Client: The target is the DUF1499 domain-containing protein from Gammaproteobacteria.
Target sequence: MLCGGAAAGSLPDCPNTPNCVSSQASDPARMVDPLSGGDDQETALQRLQTLLNDLPRVEWQAVATSHGPVNKVEAQFRSRIFRFVDDVTFLIEENGTIQVRSASRIGYSDLGANRSRVDMLRQRLQDAPNQALK
Starting binder, the first parent sequence: MEPTVEEMRLSLLRRIDQFLDKLEEFIDLLRNIRRGKLDPRASRKEIADRRQRLDNYIDQIIDMAKELRERIEEEEEEEQQ

The predicted pose of the binder on its target:
């Protein structure tokens, strides 16, 4: 019943530091709205991958499993000069909704970076065509 | 809870990175105008808004640097006591 970890279809909760936001955060101060990837899981995955490939200083990996479709993407966003890393995890639901967690690896305050990133990603997905991107 | 000197240093460095990213975006906008890709009259508000944002980052960096300096001085005084 209880998940043994975040990989079991839920996102880890945010720590108490002001450098994490999540669409599943228990603390309202860290809550963000989920993303809309489209009408189904496959479309949402393709649109997310296309978006991430168009962003600078981002690397991402789809989480491979031995069974079932890919529904998780892990991304690393790096800052330009000092190369701070913010880790972003996406869980793609069957209906195309994307749960998201964006968190800094080090430091205390992210100065709003993680929330701004999630807002930017949401806006980009809303602006893109609502069909699988090539 | 108060951030440590190291956490304050990291926050300052992150703000500097944010400033540089916004500066590059502003330079790209001006470059596009010079190349004729954008009408300068139609871009006037965006230019002003981006300049204001850059000015705000500069002020924040200065304030954060002053706060870090004060905190280091406080720790040096405590060590000597």
């Amino acid at each position: 019943m209880l998940c043994g970890g975040a990989a079991a279809g839920s996102l880890p909760d945010c720590p108490n530091t002001p450098n994490c936001v999540s669409s599943q955060a228990s603390d309202p101060a860290r809550m963000v709205d989920p993303l809309s990837g489209g009408d189904d899981q496959e479309t949402a995955l393709q649109r997310l991958q296309t978006l991430l490939n168009d962003l600078p200083r981002v690397e991402w990996q789809a989480v491979a499993t031995s069974h079932g479709p890919v529904n998780k993407v892990e991304a690393q966003f790096r800052s330009r000069i000092f190369r701070f890393v913010d880790d972003v995890t996406f869980l793609i639901e069957e209906n195309g909704t994307i749960q998201v967690r964006s968190a800094s690896r080090i430091g205390y305050s992210d100065l709003g970076a993680n929330r701004s990133r999630v807002d930017m990603l949401r806006q980009r997905l809303q602006d893109a065509p609502n069909q699988a991107l090539k | 809870m108060e951030p440590t000197v190291e956490e304050m240093r990291l926050s300052l460095l992150r703000r500097i990175d944010q400033f540089l990213d916004k500066l590059e975006e502003f330079i790209d906008l001006l470059r596009n105008i010079r190349r004729g890709k954008l009408d300068p009259r139609a871009s006037r508000k965006e230019i002003a808004d981006r300049r204001q944002r850059l000015d705000n980052y500069i002020d924040q960096i200065i304030d954060m640097a002053k706060e870090l300096r004060e905190r280091i001085e406080e720790e040096e005084e405590e060590e000597q006591q």
Every structure and every outcome discussed here is a computer prediction; nothing has been measured in the laboratory.

Client: First substitution: Glu24→Ile, on the binder's first helix. How does the mutant compare with the parent sequence?

Consultant: It is a better predicted binder, so Ile24 is carried forward in a new parent sequence. Glu24 lies against the target's Arg80, and Ile24 rests on the same residue. The contacts alone don't explain the gain. No salt bridge is modelled for Glu24, so perhaps little is lost with its charge, while Ile offers a greasier surface to the long arginine side chain.

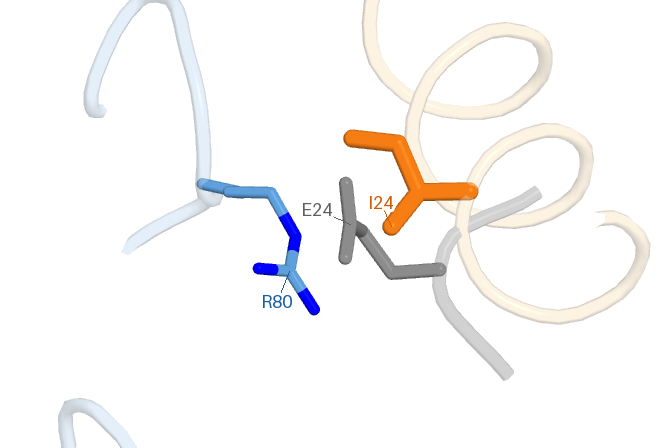
Glu24→Ile beside the target's Arg80, with the old side chain in gray, the new one in orange and the target residue in blue. The close-ups each come from a single predicted structure, whose polar contacts are dashed; only those that persist from model to model count as bonds in the text.

Client: Next, Glu7→Gln/Asp17→Tyr, both on helix 1.

Consultant: This mutant is much less likely to bind, by the model, and the parent sequence stays. In the parent, Glu7 touches the target's Tyr108, while Asp17 hydrogen-bonds to the target's Ser79 and to the backbone of Ile81 and Phe82. The mutant has no reliable modelled pose, so its new contacts can't be read. Replacing a small acid with a bulky, uncharged aromatic may well cost those hydrogen bonds, but the pair was changed together and the blame can't be assigned.

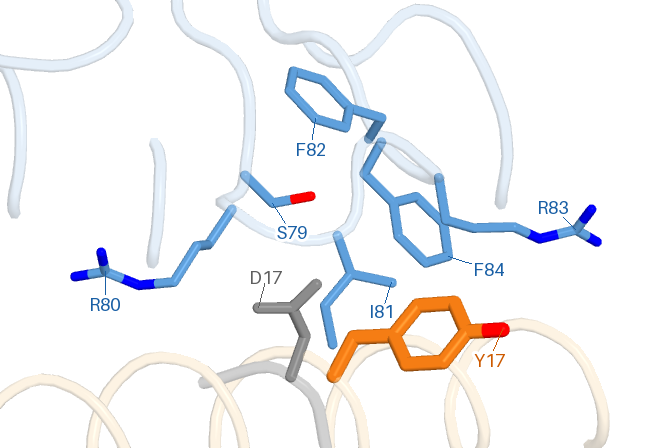
Asp17→Tyr, with the target's Ser79, Arg80, Ile81, Phe82, Arg83 and Phe84.

Client: What about Leu13→Val, also on helix 1?

Consultant: It is predicted to be tolerated, about level with the parent sequence, which is kept. Leu13 packs against the target's Phe82 and Phe84, and Val13 still touches both. Val is smaller but equally nonpolar, which probably explains why so little changes.

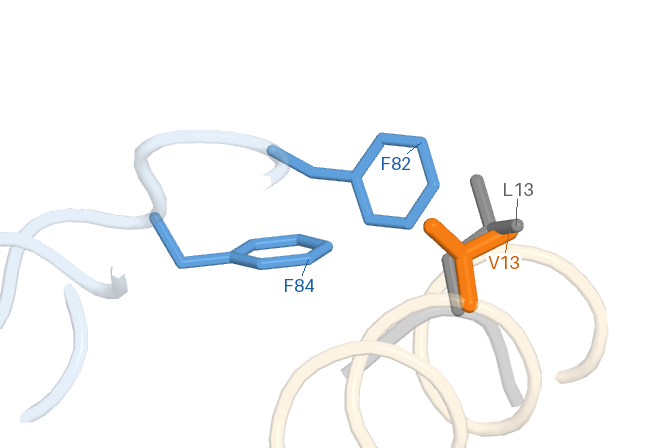
Leu13→Val against the target's Phe82 and Phe84.

Client: And Tyr57→Asp, on the second helix?

Consultant: No real difference is predicted, and the parent sequence stands. Neither Tyr57 nor Asp57 holds a steady contact with the target, so a change even this drastic in size and charge probably has little to act on.

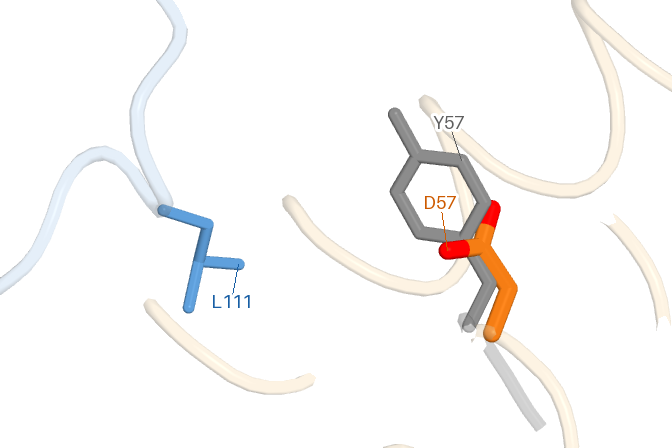
Tyr57→Asp, with the target's Leu111 as the nearby residue.

Client: Back on helix 1, consider Arg14→Ala/Gln18→Arg.

Consultant: It is a poorer predicted binder, and is not carried forward. In the parent, Arg14 forms a salt bridge with the target's Asp86 and a hydrogen bond to Ser104, while Gln18 hydrogen-bonds to the backbone of the target's Asp110. In the mutant, Arg18 takes over the links to Asp86 and Ser104, but the one to Asp110 disappears. Arg18 also comes near the target's Arg117, and that like charge may hurt. The two effects can't be separated here.

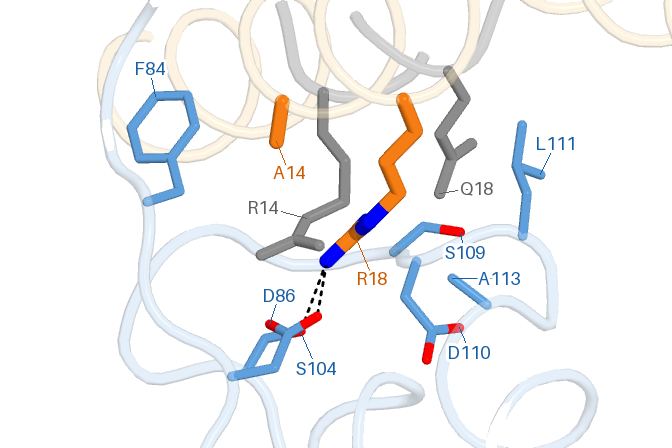
Arg14→Ala/Gln18→Arg, with the target's Phe84, Asp86, Ser104, Ser109, Asp110, Leu111 and Ala113.

Client: Does Leu10→Val/Arg15→Glu, again on helix 1, alter the prediction?

Consultant: Hardly: the pair is predicted to be tolerated, and the parent sequence remains. Leu10 sits on the target's Phe84 and Ile106; Val10 keeps both and adds Gly107. Position 15 touches the target's Leu111 with either side chain. Since Leu111 is uncharged, reversing the charge next to it may matter little.

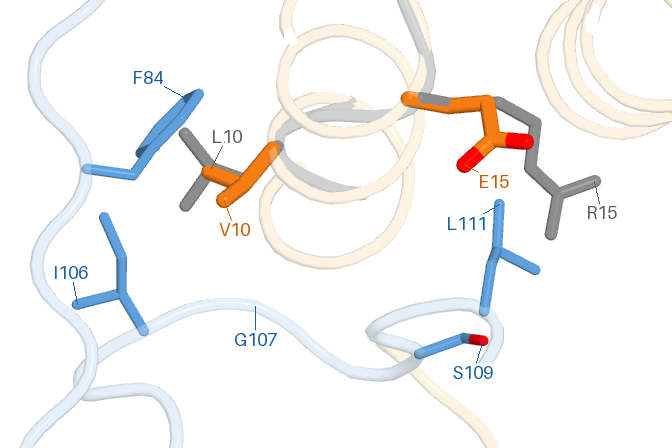
Leu10→Val/Arg15→Glu, with the target's Phe84, Ile106, Gly107, Ser109 and Leu111.

Client: Now Leu13→Lys/Arg14→Ala.

Consultant: The mutant is predicted to perform about as well as the parent sequence, which is retained. Lys13 still lies along the target's Phe82 and Phe84, whereas Ala14 loses the salt bridge to Asp86 and the hydrogen bond to Ser104, keeping only Phe84. The contacts don't show why that loss goes unpunished. Lys13 may compensate by restoring a positive charge nearby, though no such link is modelled.

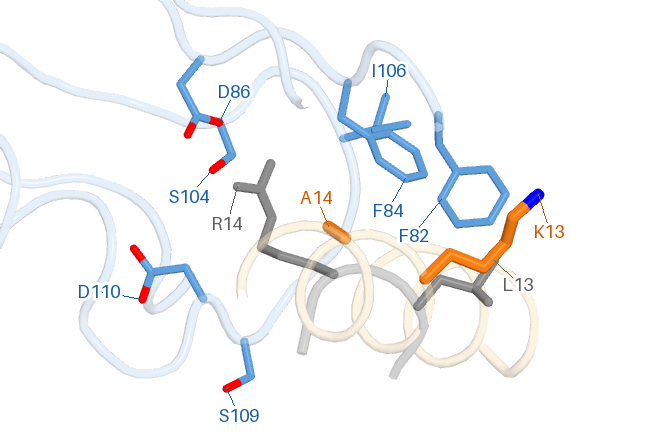
Leu13→Lys/Arg14→Ala, with the target's Phe82, Phe84, Asp86, Ser104, Ile106, Ser109 and Asp110.

Client: Leu13→Arg/Asp17→Tyr?

Consultant: By the model, binding becomes far less likely, and the parent sequence holds. Again there is no dependable pose to inspect. What is at stake is Leu13's packing on the target's Phe82 and Phe84, and Asp17's hydrogen bonds around Ser79 to Phe82. Asp17→Tyr also featured in the earlier failed pair, so the loss of the acid is a reasonable suspect, though still not an isolated one.

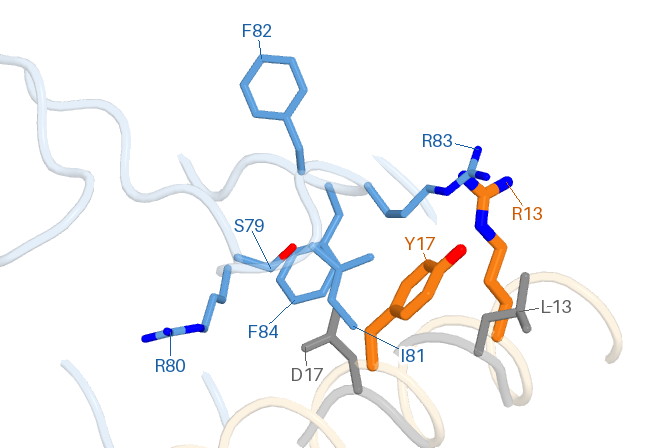
Leu13→Arg/Asp17→Tyr, with the target's Ser79, Arg80, Ile81, Phe82, Arg83 and Phe84.

Client: Arg15→Ala/Asp21→Glu is next, both on helix 1.

Consultant: This is a better predicted binder and becomes the parent sequence, now with Ala15 and Glu21 alongside Ile24. Ala15 keeps the touch on the target's Leu111. Asp21 pairs with the target's Arg80; Glu21 instead forms a salt bridge with Arg57 while still lying against Arg80. The longer acid may suit this positive patch, but the gain belongs to the pair.

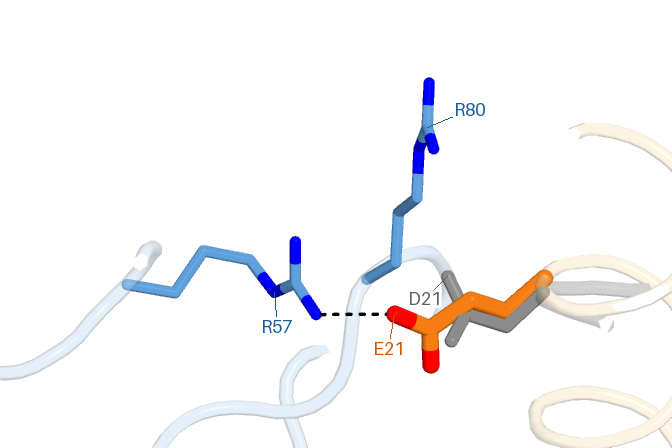
Asp21→Glu between the target's Arg57 and Arg80.

Client: Then Asp17→Ile/Gln18→Ile?

Consultant: The pair is predicted to be severely damaging, so the parent sequence is unchanged. Asp17's hydrogen bonds to Ser79 and to the backbone of the target's Arg80, Ile81 and Phe82 vanish, leaving Ile17 packed on Ile81 and Phe84. Gln18's hydrogen bond to the backbone of Asp110 goes too, and Ile18 makes only glancing contact there. A hydrocarbon side chain can't hydrogen-bond, which probably explains much of the drop, though not how it divides between the two positions.

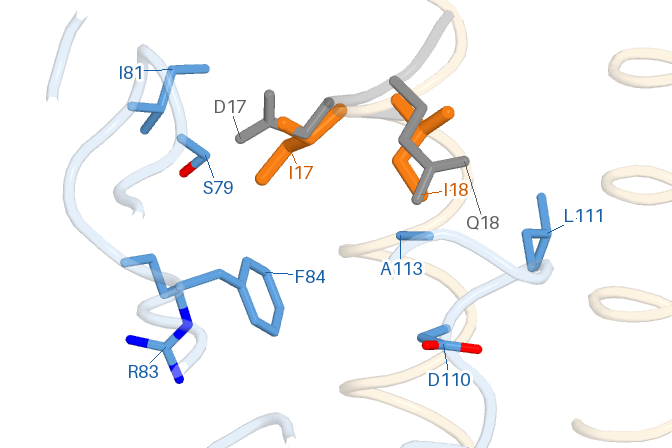
Asp17→Ile/Gln18→Ile, with the target's Ser79, Ile81, Arg83, Phe84, Asp110, Leu111 and Ala113.

Client: How does Arg14→Met/Glu21→Asp fare?

Consultant: It is less likely to bind than the parent sequence, by the model, and is dropped. Met14 packs on the target's Phe84 and Ile106 but gives up the salt bridge to Asp86 and the hydrogen bond to Ser104. Asp21 pairs with both Arg57 and Arg80, so its contacts show no obvious loss. The missing charge at position 14 is the likelier cause, without being proven.

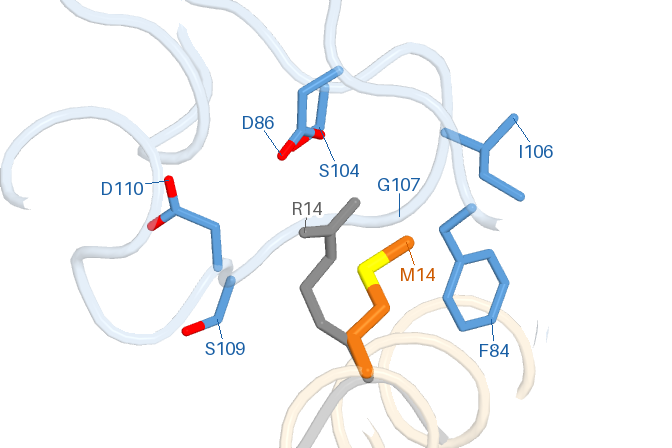
Arg14→Met, with the target's Phe84, Asp86, Ser104, Ile106, Gly107, Ser109 and Asp110.

Client: Ser11→Asp/Leu20→Ile, still on helix 1?

Consultant: The model favors this mutant over the parent sequence, and both substitutions are carried forward. Ser11 hydrogen-bonds to the backbone of the target's Ser109; Asp11 does so to Tyr108 as well and packs on both. Ile20 rests on the target's Ile81 just as Leu20 did. The wider hydrogen bonding of the acid may account for the improvement, but the substitutions were not tested apart.

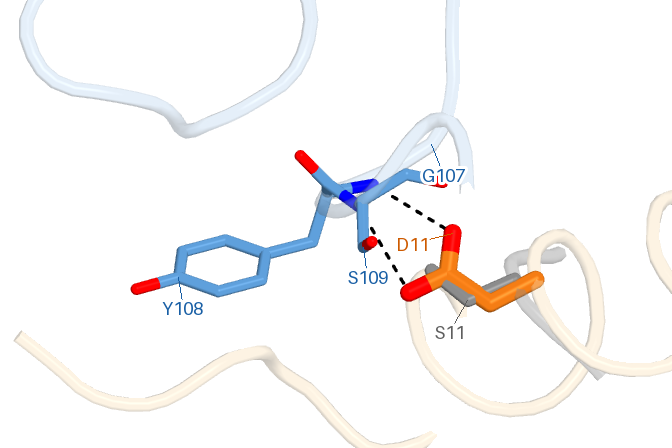
Ser11→Asp, with the target's Gly107, Tyr108 and Ser109.

Client: Glu46→Arg, on helix 2?

Consultant: It is predicted to be neutral, and the parent sequence stays. Neither side chain has a steady contact with the target, so the charge reversal probably goes unfelt.

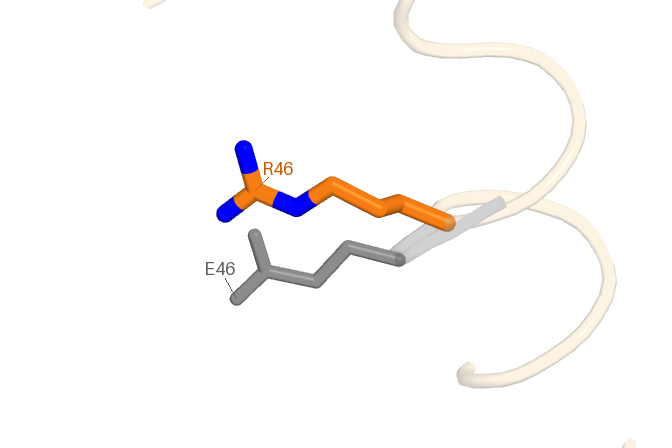
Glu46→Arg on the binder, with no target residue close enough to be drawn.

Client: Arg14→Ala/Glu67→Gly, one on each helix?

Consultant: It is a poorer predicted binder and is set aside. Ala14 retains the target's Phe84 but loses the salt bridge to Asp86 and the hydrogen bond to Ser104. Position 67 has no steady target contact before or after, so the loss most likely comes from removing Arg14's charge, although an effect of Gly on the helix itself can't be excluded.

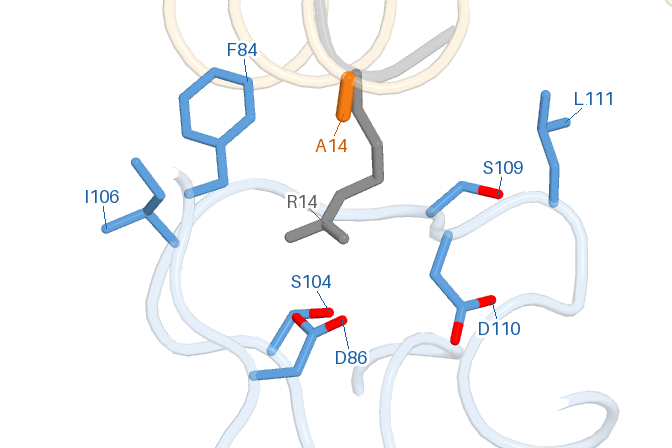
Arg14→Ala, with the target's Phe84, Asp86, Ser104, Ile106, Ser109, Asp110 and Leu111.

Client: Gln18→Arg/Asp55→Ile?

Consultant: The pair is predicted to be damaging, and the parent sequence is kept. Gln18's hydrogen bond to the backbone of the target's Asp110 is lost, and Arg18 packs on Ala113 instead. Nearby, Arg14 drops its hydrogen bond to Ser104. Position 55, on helix 2, touches nothing steadily. Arg is longer and charged, so it may simply fit poorly where Gln sat.

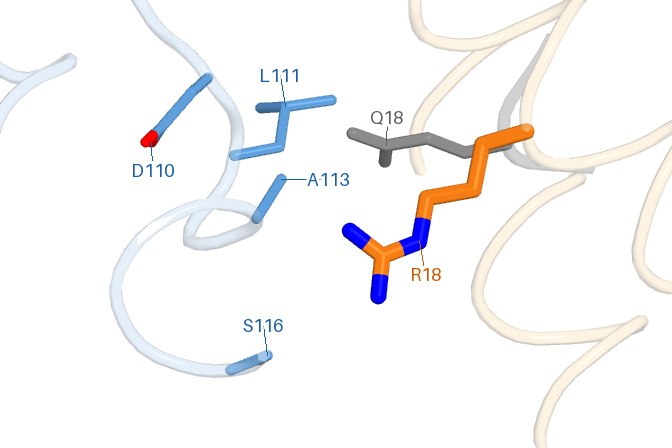
Gln18→Arg, with the target's Asp110, Leu111, Ala113 and Ser116.

Client: And Gln18→Arg/Arg41→Glu?

Consultant: It too is less likely to bind than the parent sequence, by the model. Arg18 now hydrogen-bonds to the backbone of the target's Leu111, but the link to Asp110 is gone, and Arg14 again loses Ser104. Position 41, on helix 2, has no steady contact in either form. That points to the bulkier, charged side chain at 18, as an inference.

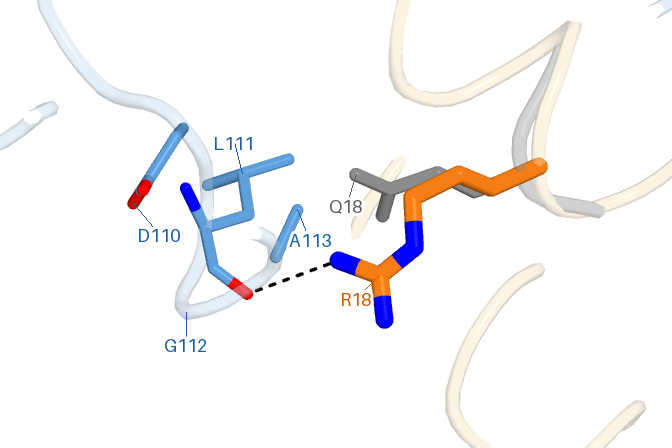
Gln18→Arg, with the target's Asp110, Leu111, Gly112 and Ala113.

Client: Which sequence stands at the end?

Consultant: The parent sequence carrying Ser11→Asp, Arg15→Ala, Leu20→Ile, Asp21→Glu and Glu24→Ile, which is a far better predicted binder than the starting one.
Final sequence: MEPTVEEMRLDLLRAIDQFIEKLIEFIDLLRNIRRGKLDPRASRKEIADRRQRLDNYIDQIIDMAKELRERIEEEEEEEQQ

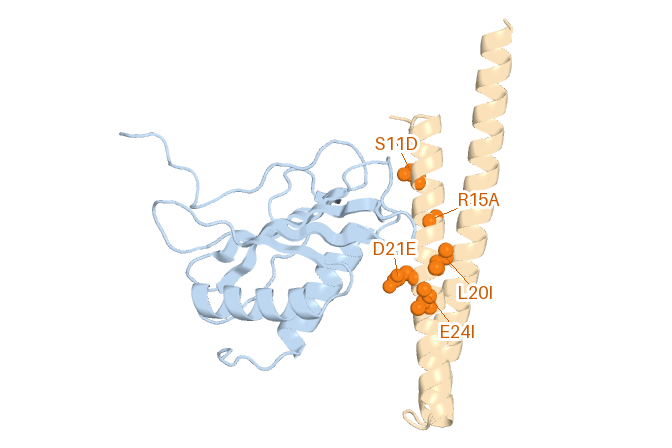
The whole final complex, with the target in pale blue, the binder in pale orange and the side chains that differ from the start as orange spheres.

Client: So what does this target want from a binder?

Consultant: The predictions favor one helix, helix 1, carrying most of the interface. Keep Asp17: every mutant lacking it falls sharply, though always with a second substitution present. Keep Gln18 for the backbone of the target's Asp110; Arg does poorly there in every pairing, and Ile fails alongside the loss of Asp17. Arg14 is worth keeping for Asp86 and Ser104, with some doubt, since Ala is tolerated beside Lys13.

An acid at 21 suits the target's Arg57 and Arg80, and Asp at 11 suits the backbone at Tyr108 and Ser109. Nonpolar side chains fit at 10 and 13, facing Phe84 and its neighbors, at 20 against Ile81, and at 24 against Arg80. Position 13 also accepts Lys in one pairing. Position 15 is permissive, and small Ala sits in the best design. On helix 2, the tested positions without steady contact offer little to gain. Above all, avoid trading the hydrogen-bonding side chains at 17 and 18 for greasy or bulky ones.